# Designing a minibinder for S-methylmethionine:homocysteine methyltransferase

How do you grip a surface that is greasy in some places and charged in others? That was the problem posed by this site on S-methylmethionine:homocysteine methyltransferase, where tyrosines, leucines and a phenylalanine lay among acidic and basic side chains. A binder had to cover the nonpolar parts without leaving buried polar groups short of partners.

The target sequence was: MPQINPLTALLESHPFAVLDGALATELEARGCNLADNLWSARVLMENPQRIRDVHLDYFRAGAQIAITASYQATPAGFAARGLTEAQSKALIEQSVKLAKEASEIYRAENPEAGTLLVAGSVGPYGAYLADGSEYRGDYVRSHEEFQLFHRPRIEALLNAGADLLACETLPSFAEIKALADLLSEYPDARAWFSFTLRDDKHLSDGTPLVQVVDALSASPQIVALGINCIALNKTTAALKHLQSLSALPLVVYPNSGETYDAVTKVWHAHGDTCASLAAYLPQWLEAGARLIGGCCRTTPQDIAALSEHH

We started from this 69-residue minibinder: RRRRKELREALLELRIALRAEFSQILLAKISEKYGDPEDSEKAREIYKAMAKEFDEAMEEFIEEFLEEQ

Predicted starting complex, target first:
């Protein structure tokens, strides 16, 4: 059956697709303890409905694509915690099931809802190391080792019915190439690739984006390219550069522009930064962004503001 | 031939696991002596240098071990 590009229905029906926002800060607001570098495993095992509830809040805010709680969920990471391969697979599959359950709940509330998608999150090897290297790209691994690391999570996400993969926060050109090649073993799979950057023209590991995009141009399975987990004020220049390199729809989901109030000791989304995602929307659309949402510390309110211009 | 391929995959899986443990231990030790690598360029440079040495040593070990088998 020809569901070749799962984004087609959204992008033909809307000027852009609305992604969700941050999972971690919303879970903390619901009382989840995230003082663990593999917090997703703890929440998946102990309070899975909290994850579903966050996904549902984002759908209610207008998100059309939920990104699963699998960014750091790898069999290698779970094995370090004493889980078997079967247990690890089940937790990764559960991350997809929870997002799908949330979409079903939302659709029951809103029978006229259009297309809703679940994107299986695939974080980089640097996220597994938990040493900040997902923003530096300063790890070196062979093509074979990257594929050995990534294969079991990708298989679990696809087997659980993820509509596409979000290969996100990618800092390493060698890893990006290994992932693209790995996807060719799953010919029905589609993915977006989003990067961390050293500057508006270079991947975190220093590789010029022109080389990255050129290397990925041969893969029909990559349906969008972009950037995530980037400062809000650095997004437009990077998108314009990517637009000059690729005809693919671009994806952008930056970190919140909130500021710290030293008097009250809380983060505020008020003032100039409160509407800052929505304020960037015209620039992003002009720069070719067609998948738009939030990353760290963004909220359902931020997503609702984007959705109002949808 | 099959045995060699299976041994290589096992060694790569071992390298994956050891590297993560090395990173966490090294970050803790560096933070004690030099401050958090996110806040100190000196700490960051030391971490990166030691991580590079670990990666190179493990790669050399794996290649030499497989050649001897």
């Amino acid at each position: 059956m020809p569901q070749i590009n799962p984004l087609t229905a959204l992008l033909e029906s809307h000027p852009f697709a609305v992604l969700d926002g941050a999972l971690a800060t919303e879970l903390e607001a619901r009382g989840c303890n995230l003082a663990d570098n593999l917090w997703s495993a703890r929440v998946l095992m102990e309070n899975p409905q909290r994850i579903r509830d966050v996904h549902l809040d984002y759908f209610r805010a207008g998100a059309q694509i939920a990104i699963t709680a699998s960014y750091q969920a790898t069999p290698a990471g779970f094995a370090a915690r004493g889980l078997t391969e079967a247990q690890s697979k089940a937790l990764i599959e559960q991350s997809v099931k929870l997002a799908k359950e949330a979409s079903e709940i939302y659709r029951a509330e809103n029978p006229e809802a259009g297309t809703l998608l679940v994107a299986g999150s695939v974080g980089p090897y640097g996220a597994y190391l938990a040493d900040g290297s997902e923003y530096r790209g300063d790890y070196v691994r062979s093509h074979e080792e990257f594929q050995l690391f990534h294969r079991p999570r990708i298989e679990a996400l696809l087997n659980a019915g993820a509509d596409l993969l979000a290969c996100e926060t990618l800092p390493s050109f060698a890893e990006i190439k290994a992932l693209a090649d790995l996807l060719s073993e799953y010919p029905d799979a589609r993915a977006w690739f989003s990067f961390t950057l050293r500057d508006d023209k270079h991947l975190s590991d220093g590789t010029p984006l022109v080389q990255v995009v050129d290397a990925l141009s041969a893969s029909p399975q990559i349906v969008a390219l972009g950037i995530n987990c980037i400062a809000l004020n650095k997004t437009t220049a990077a998108l314009k550069h990517l637009q000059s390199l690729s005809a693919l729809p671009l994806v952008v989901y930056p970190n919140s522009g909130e500021t710290y109030d030293a008097v009250t000791k809380v983060w505020h989304a008020h003032g100039d930064t409160c509407a800052s995602l929505a304020a960037y929307l015209p620039q992003w659309l002009e720069a070719g962004a067609r998948l738009i949402g939030g990353c760290c510390r963004t909220t359902p309110q931020d997503i609702a503001a984007l959705s109002e211009h949808h | 031939r099959r045995r060699r391929k299976e041994l290589r995959e096992a060694l790569l899986e071992l390298r994956i696991a050891l590297r993560a443990e090395f990173s966490q231990i090294l970050l803790a030790k560096i933070s004690e002596k030099y401050g958090d690598p996110e806040d100190s360029e000196k700490a960051r440079e030391i971490y990166k240098a030691m991580a590079k040495e670990f990666d190179e040593a493990m790669e050399e070990f794996i290649e030499e071990f497989l050649e001897e088998q």

Every structure and outcome here was computed, with no affinity measurements behind it. A script chose the substitutions, and each design was built on the best one so far, which I'll call the baseline, and compared with it.

## The edges of the interface

The first design changed the binder's alanine 17 to isoleucine and arginine 44 to asparagine. Ala17, on the first helix, only grazed the target's Tyr128, and Arg44, on the second, had no lasting contact. Predicted affinity was higher, and both substitutions entered the baseline.

Ile17 still just brushed Tyr128, while Asn44 lightly met the target's Arg136. Elsewhere, the binder's Leu12 replaced Glu13 against the target's Leu148, and the binder's Lys48 approached Arg136. These contacts offered no clear explanation, and neither substitution could be credited alone.

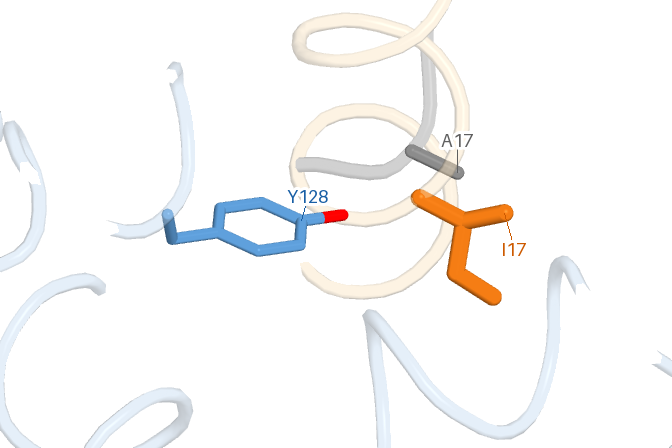
Alanine 17 to isoleucine beside the target's Tyr128, with the old side chain in gray, the new one in orange and target residues in blue. Dashes in these pictures mark polar contacts in a single prediction; the text follows the consensus of the predictions, so the two can differ.

## Around the target's Tyr128 and Glu145

Next came alanine 20 to valine, where the binder's methyl group had rested against the target's Tyr128. This was predicted to diminish binding. Valine reached both Tyr128 and the target's Leu129, so touching more of the target was no guarantee of improvement. A branched side chain may have crowded the spot.

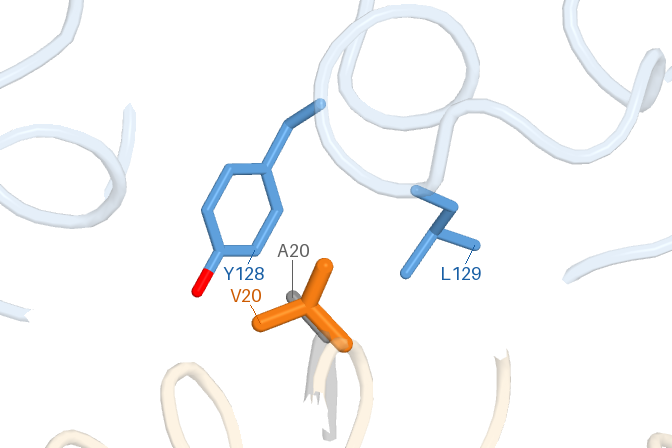
Alanine 20 to valine, with the target's Tyr128 and Leu129.

Another design took the same alanine 20, still against Tyr128, to isoleucine. Predicted affinity was far lower. The complex could not be modelled reliably, so there were no new contacts to trust, but a greater penalty for a larger residue suggested a shortage of room.

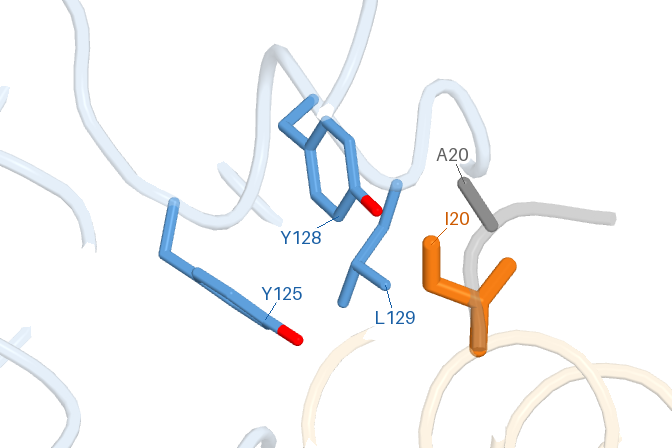
Alanine 20 to isoleucine, with the target's Tyr125, Tyr128 and Leu129.

Now consider arginine 15 to tryptophan. The binder's Arg15 formed a salt bridge with the target's Glu145, although it also lay near the positively charged Arg141. The predicted effect was strongly negative, and again no dependable binding geometry emerged. A bulky, neutral ring could not supply the salt bridge, which was a plausible part of the cost.

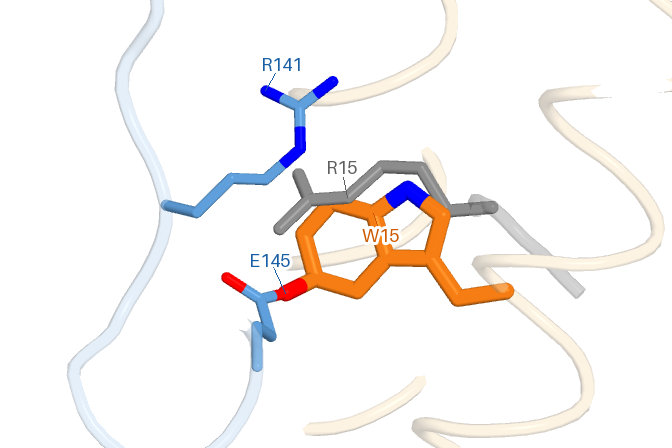
Arginine 15 to tryptophan, with the target's Arg141 and Glu145.

One position along, isoleucine 16 went to leucine. The binder's Ile16 nestled among the target's Tyr128, Glu145, Leu148 and Phe149, and its backbone hydrogen-bonded to Tyr128. Predicted affinity fell, and the binder's placement became uncertain. Since these residues are isomers, the branching pattern probably mattered, though there was no reliable structure to show how.

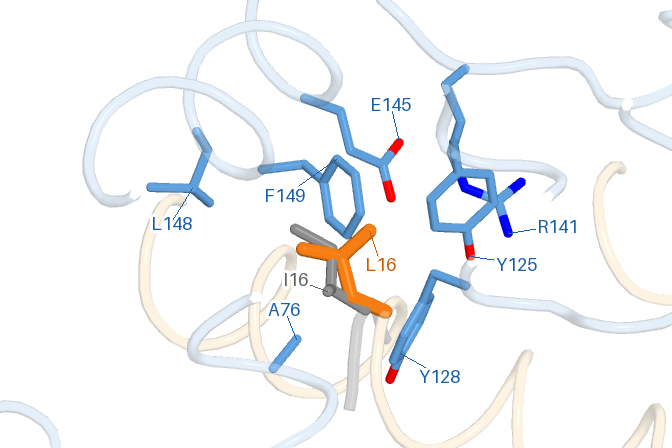
Isoleucine 16 to leucine, with the target's Ala76, Tyr125, Tyr128, Arg141, Glu145, Leu148 and Phe149.

## The surface by Leu148 and Glu145

The following design changed the binder's glutamate 13 to methionine. In the baseline, this glutamate made only glancing contact with the target's Leu148. The substitution was predicted to boost binding and was carried forward.

Met13 settled against Leu148, while the binder's Leu12 lost that contact and its Arg19 gained a salt bridge to the target's Asp131. A flexible, nonpolar chain likely suited the leucine surface better than a carboxylate, which is costly to take out of water.

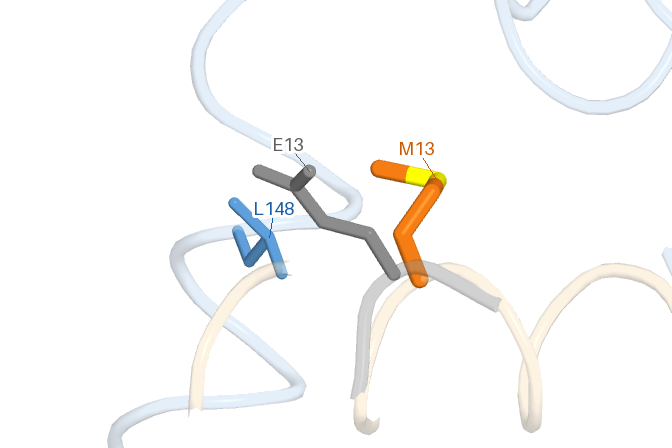
Glutamate 13 to methionine, with the target's Leu148.

Then we had arginine 15 to lysine, at the binder position that paired with Glu145 and neighbored Arg141. Predicted affinity was essentially unchanged, so the baseline kept arginine. Lysine retained the salt bridge, lay against Glu145 and remained near Arg141. Several contacts shifted elsewhere, but apparently either long, positive side chain could do this job.

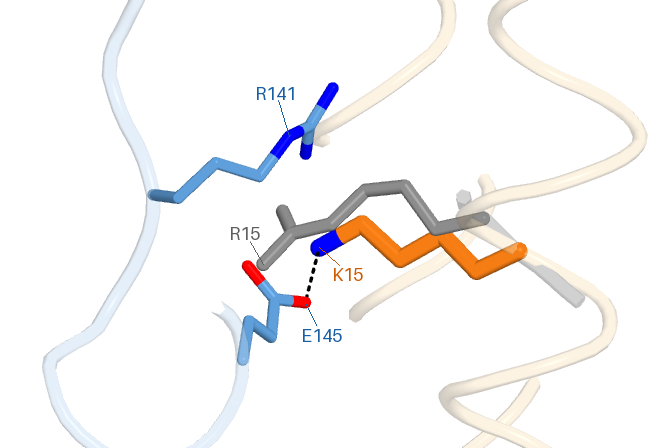
Arginine 15 to lysine, with the target's Arg141 and Glu145.

## Along the target's Leu129

At the binder's position 19, the substitution was arginine 19 to histidine. The arginine leaned on the target's Leu129 and formed a salt bridge with Asp131, while sitting close to Arg141. Here the predicted effect was positive, and histidine joined the baseline.

His19 gave up the salt bridge, kept the Leu129 contact and hydrogen-bonded to the target's Tyr125 and Arg141. The binder's Lys48 also gained a salt bridge with the target's Asp138. Histidine is usually neutral, so it probably turned a repulsive neighbor, Arg141, into a partner. A salt bridge, then, has to be judged along with the charges around it.

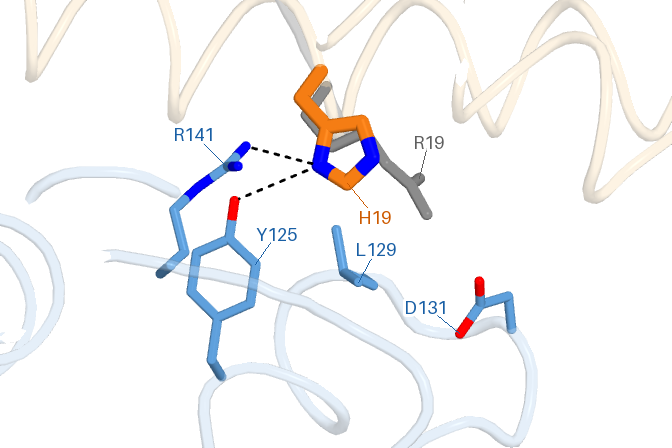
Arginine 19 to histidine, with the target's Tyr125, Leu129, Asp131 and Arg141.

We returned to the binder's methyl group against Tyr128 with alanine 20 to glycine. Predicted affinity rose, and this design became the baseline. Gly20 only skimmed Tyr128 and Leu129. Glycine normally costs a helix some stability, but the series from isoleucine through valine and alanine to glycine consistently favored smaller residues. I would infer that the helix fitted best with no side chain in the way.

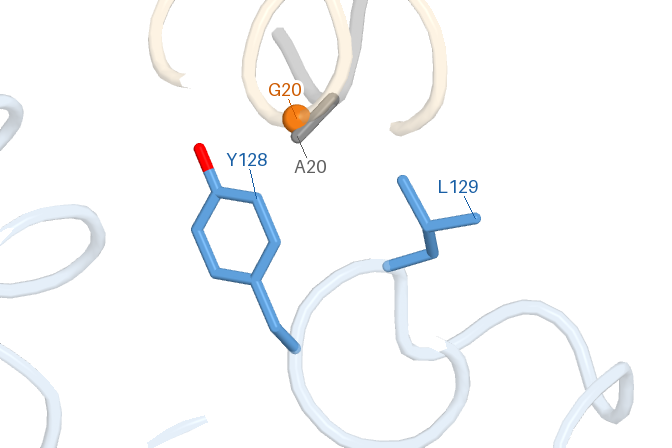
Alanine 20 to glycine, with the target's Tyr128 and Leu129.

## The loop carrying Asp131

Farther along the first helix came leucine 27 to asparagine. The binder's Leu27 had lain against the target's Asp131. The predicted effect was negative.

Asn27 made only faint contact with Ala130 and Asp131. The binder's Glu38 gained a hydrogen bond to the backbone of the target's Gly132, but its Gln24 lost those to the target's Asn37 and the backbone of Leu129 and Ala130. Leucine may have been steadying this whole stretch against the loop.

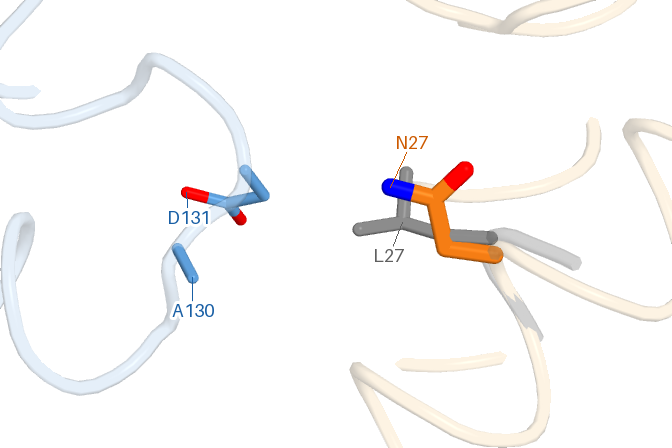
Leucine 27 to asparagine, with the target's Ala130 and Asp131.

On the second helix, tyrosine 47 went to histidine. The binder's Tyr47 both rested against Asp131 and hydrogen-bonded to it. This substitution was predicted to diminish binding. His47 still touched Asp131, but the hydrogen bond was gone, presumably because the shorter side chain could not reach the position of the tyrosine hydroxyl.

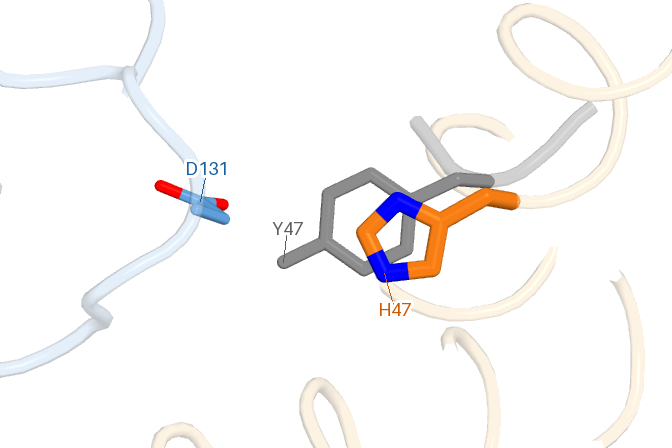
Tyrosine 47 to histidine, with the target's Asp131.

Back on the first helix, serine 23 to alanine altered a binder residue that just grazed the target's Leu129. The predicted effect was neutral, and serine stayed. Alanine made the same marginal contact, suggesting that the hydroxyl contributed little.

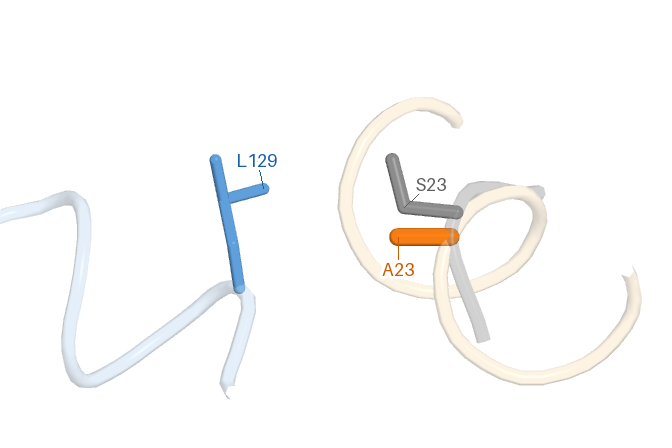
Serine 23 to alanine, with the target's Leu129.

## The Arg141 and Glu145 pair

Arginine 15 to histidine revisited the binder's salt bridge to Glu145, next to Arg141. Predicted affinity was lower.

His15 hardly reached either residue, and the binder's His19 lost its hydrogen bond to Arg141. The binder's Glu59 also ended up near Glu145, one negative charge facing another. Histidine was probably too short and too seldom charged to stand in for arginine, however well it had suited position 19.

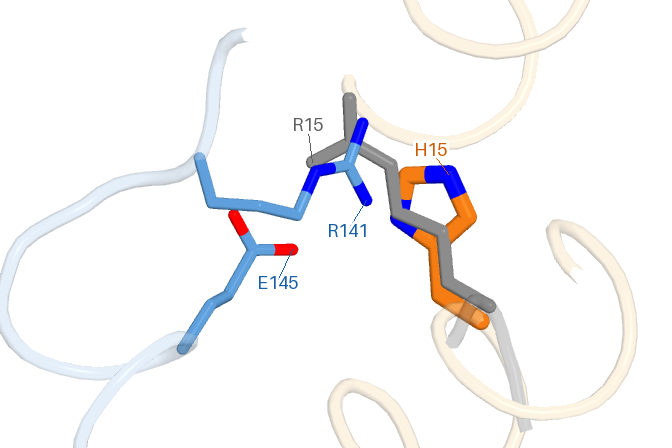
Arginine 15 to histidine, with the target's Arg141 and Glu145.

Arginine 15 to tryptophan then came up again, on a baseline that now carried Met13, His19 and Gly20, with Arg15 still paired to Glu145. It was predicted to diminish binding sharply.

This time there were contacts to inspect. Trp15 only brushed Arg141 and Glu145, and Glu59 again lay near Glu145. A new hydrogen bond from the binder's Ser23 to the target's Leu129 backbone evidently did not compensate. Across all the variants at position 15, keeping the salt bridge seemed to be what counted, with tryptophan's bulk perhaps adding to its penalty.

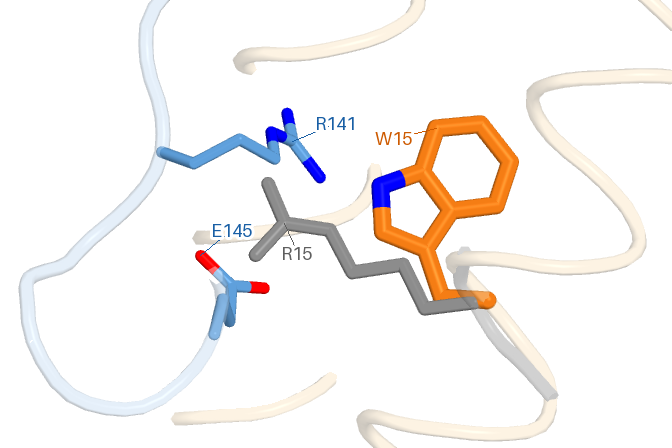
Arginine 15 to tryptophan on the later baseline, with the target's Arg141 and Glu145.

## Asp131 from both helices

One design combined leucine 27 to asparagine with tyrosine 47 to histidine. Both original binder residues contacted the target's Asp131, the tyrosine also through a hydrogen bond. Predicted affinity dropped steeply, more than with either substitution alone.

Asn27 had no persistent contact, His47 scarcely met Asp131, and Gln24 lost its hydrogen bonds to the backbone of Leu129 and Ala130. With either single substitution, the remaining original residue had probably preserved some grip on the loop.

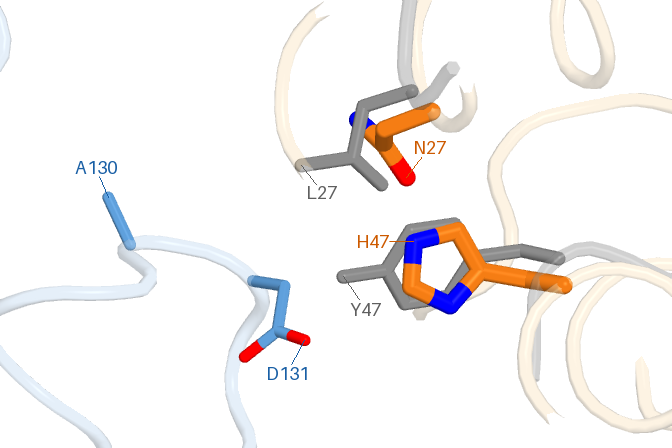
Leucine 27 to asparagine and tyrosine 47 to histidine, with the target's Ala130 and Asp131.

## What this target wants

The best design overall was the baseline carrying Met13, Ile17, His19, Gly20 and Asn44. Its interface was modelled with confidence, and its predicted affinity was far higher than that of the starting design.

Its sequence was: RRRRKELREALLMLRIILHGEFSQILLAKISEKYGDPEDSEKANEIYKAMAKEFDEAMEEFIEEFLEEQ

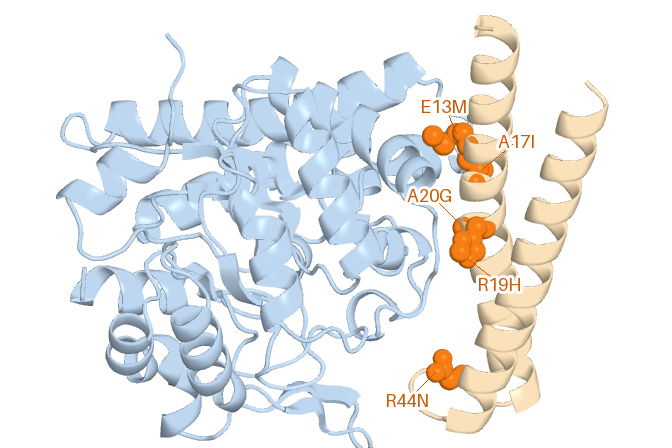
The whole final complex, with the target in pale blue, the binder in pale orange and the side chains that differ from the start as orange spheres.

The predictions favored a nonpolar core on the binder's first helix, with isoleucine at 16 against the target's Tyr125, Tyr128 and Phe149, and methionine at 13 against Leu148. Beside it, they favored arginine or lysine at 15 for Glu145, histidine at 19 for Tyr125 and Arg141, and glycine at 20 to leave room for Tyr128.

At the target's Asp131 loop, they favored leucine at 27 and tyrosine at 47, with the binder's Gln24 hydrogen-bonding to the nearby backbone. Salt bridges from the binder's Arg8, Lys48 and Asp55 to Glu144, Asp138 and Arg141, respectively, completed the modelled interface, though those positions were never varied. Position 23 accepted serine or alanine, and the contributions of Ile17 and Asn44 were never separated.

The things to avoid, according to the predictions, were bulk at 20, leucine at 16, a neutral ring at 15 and, especially in combination, shorter polar replacements at 27 and 47.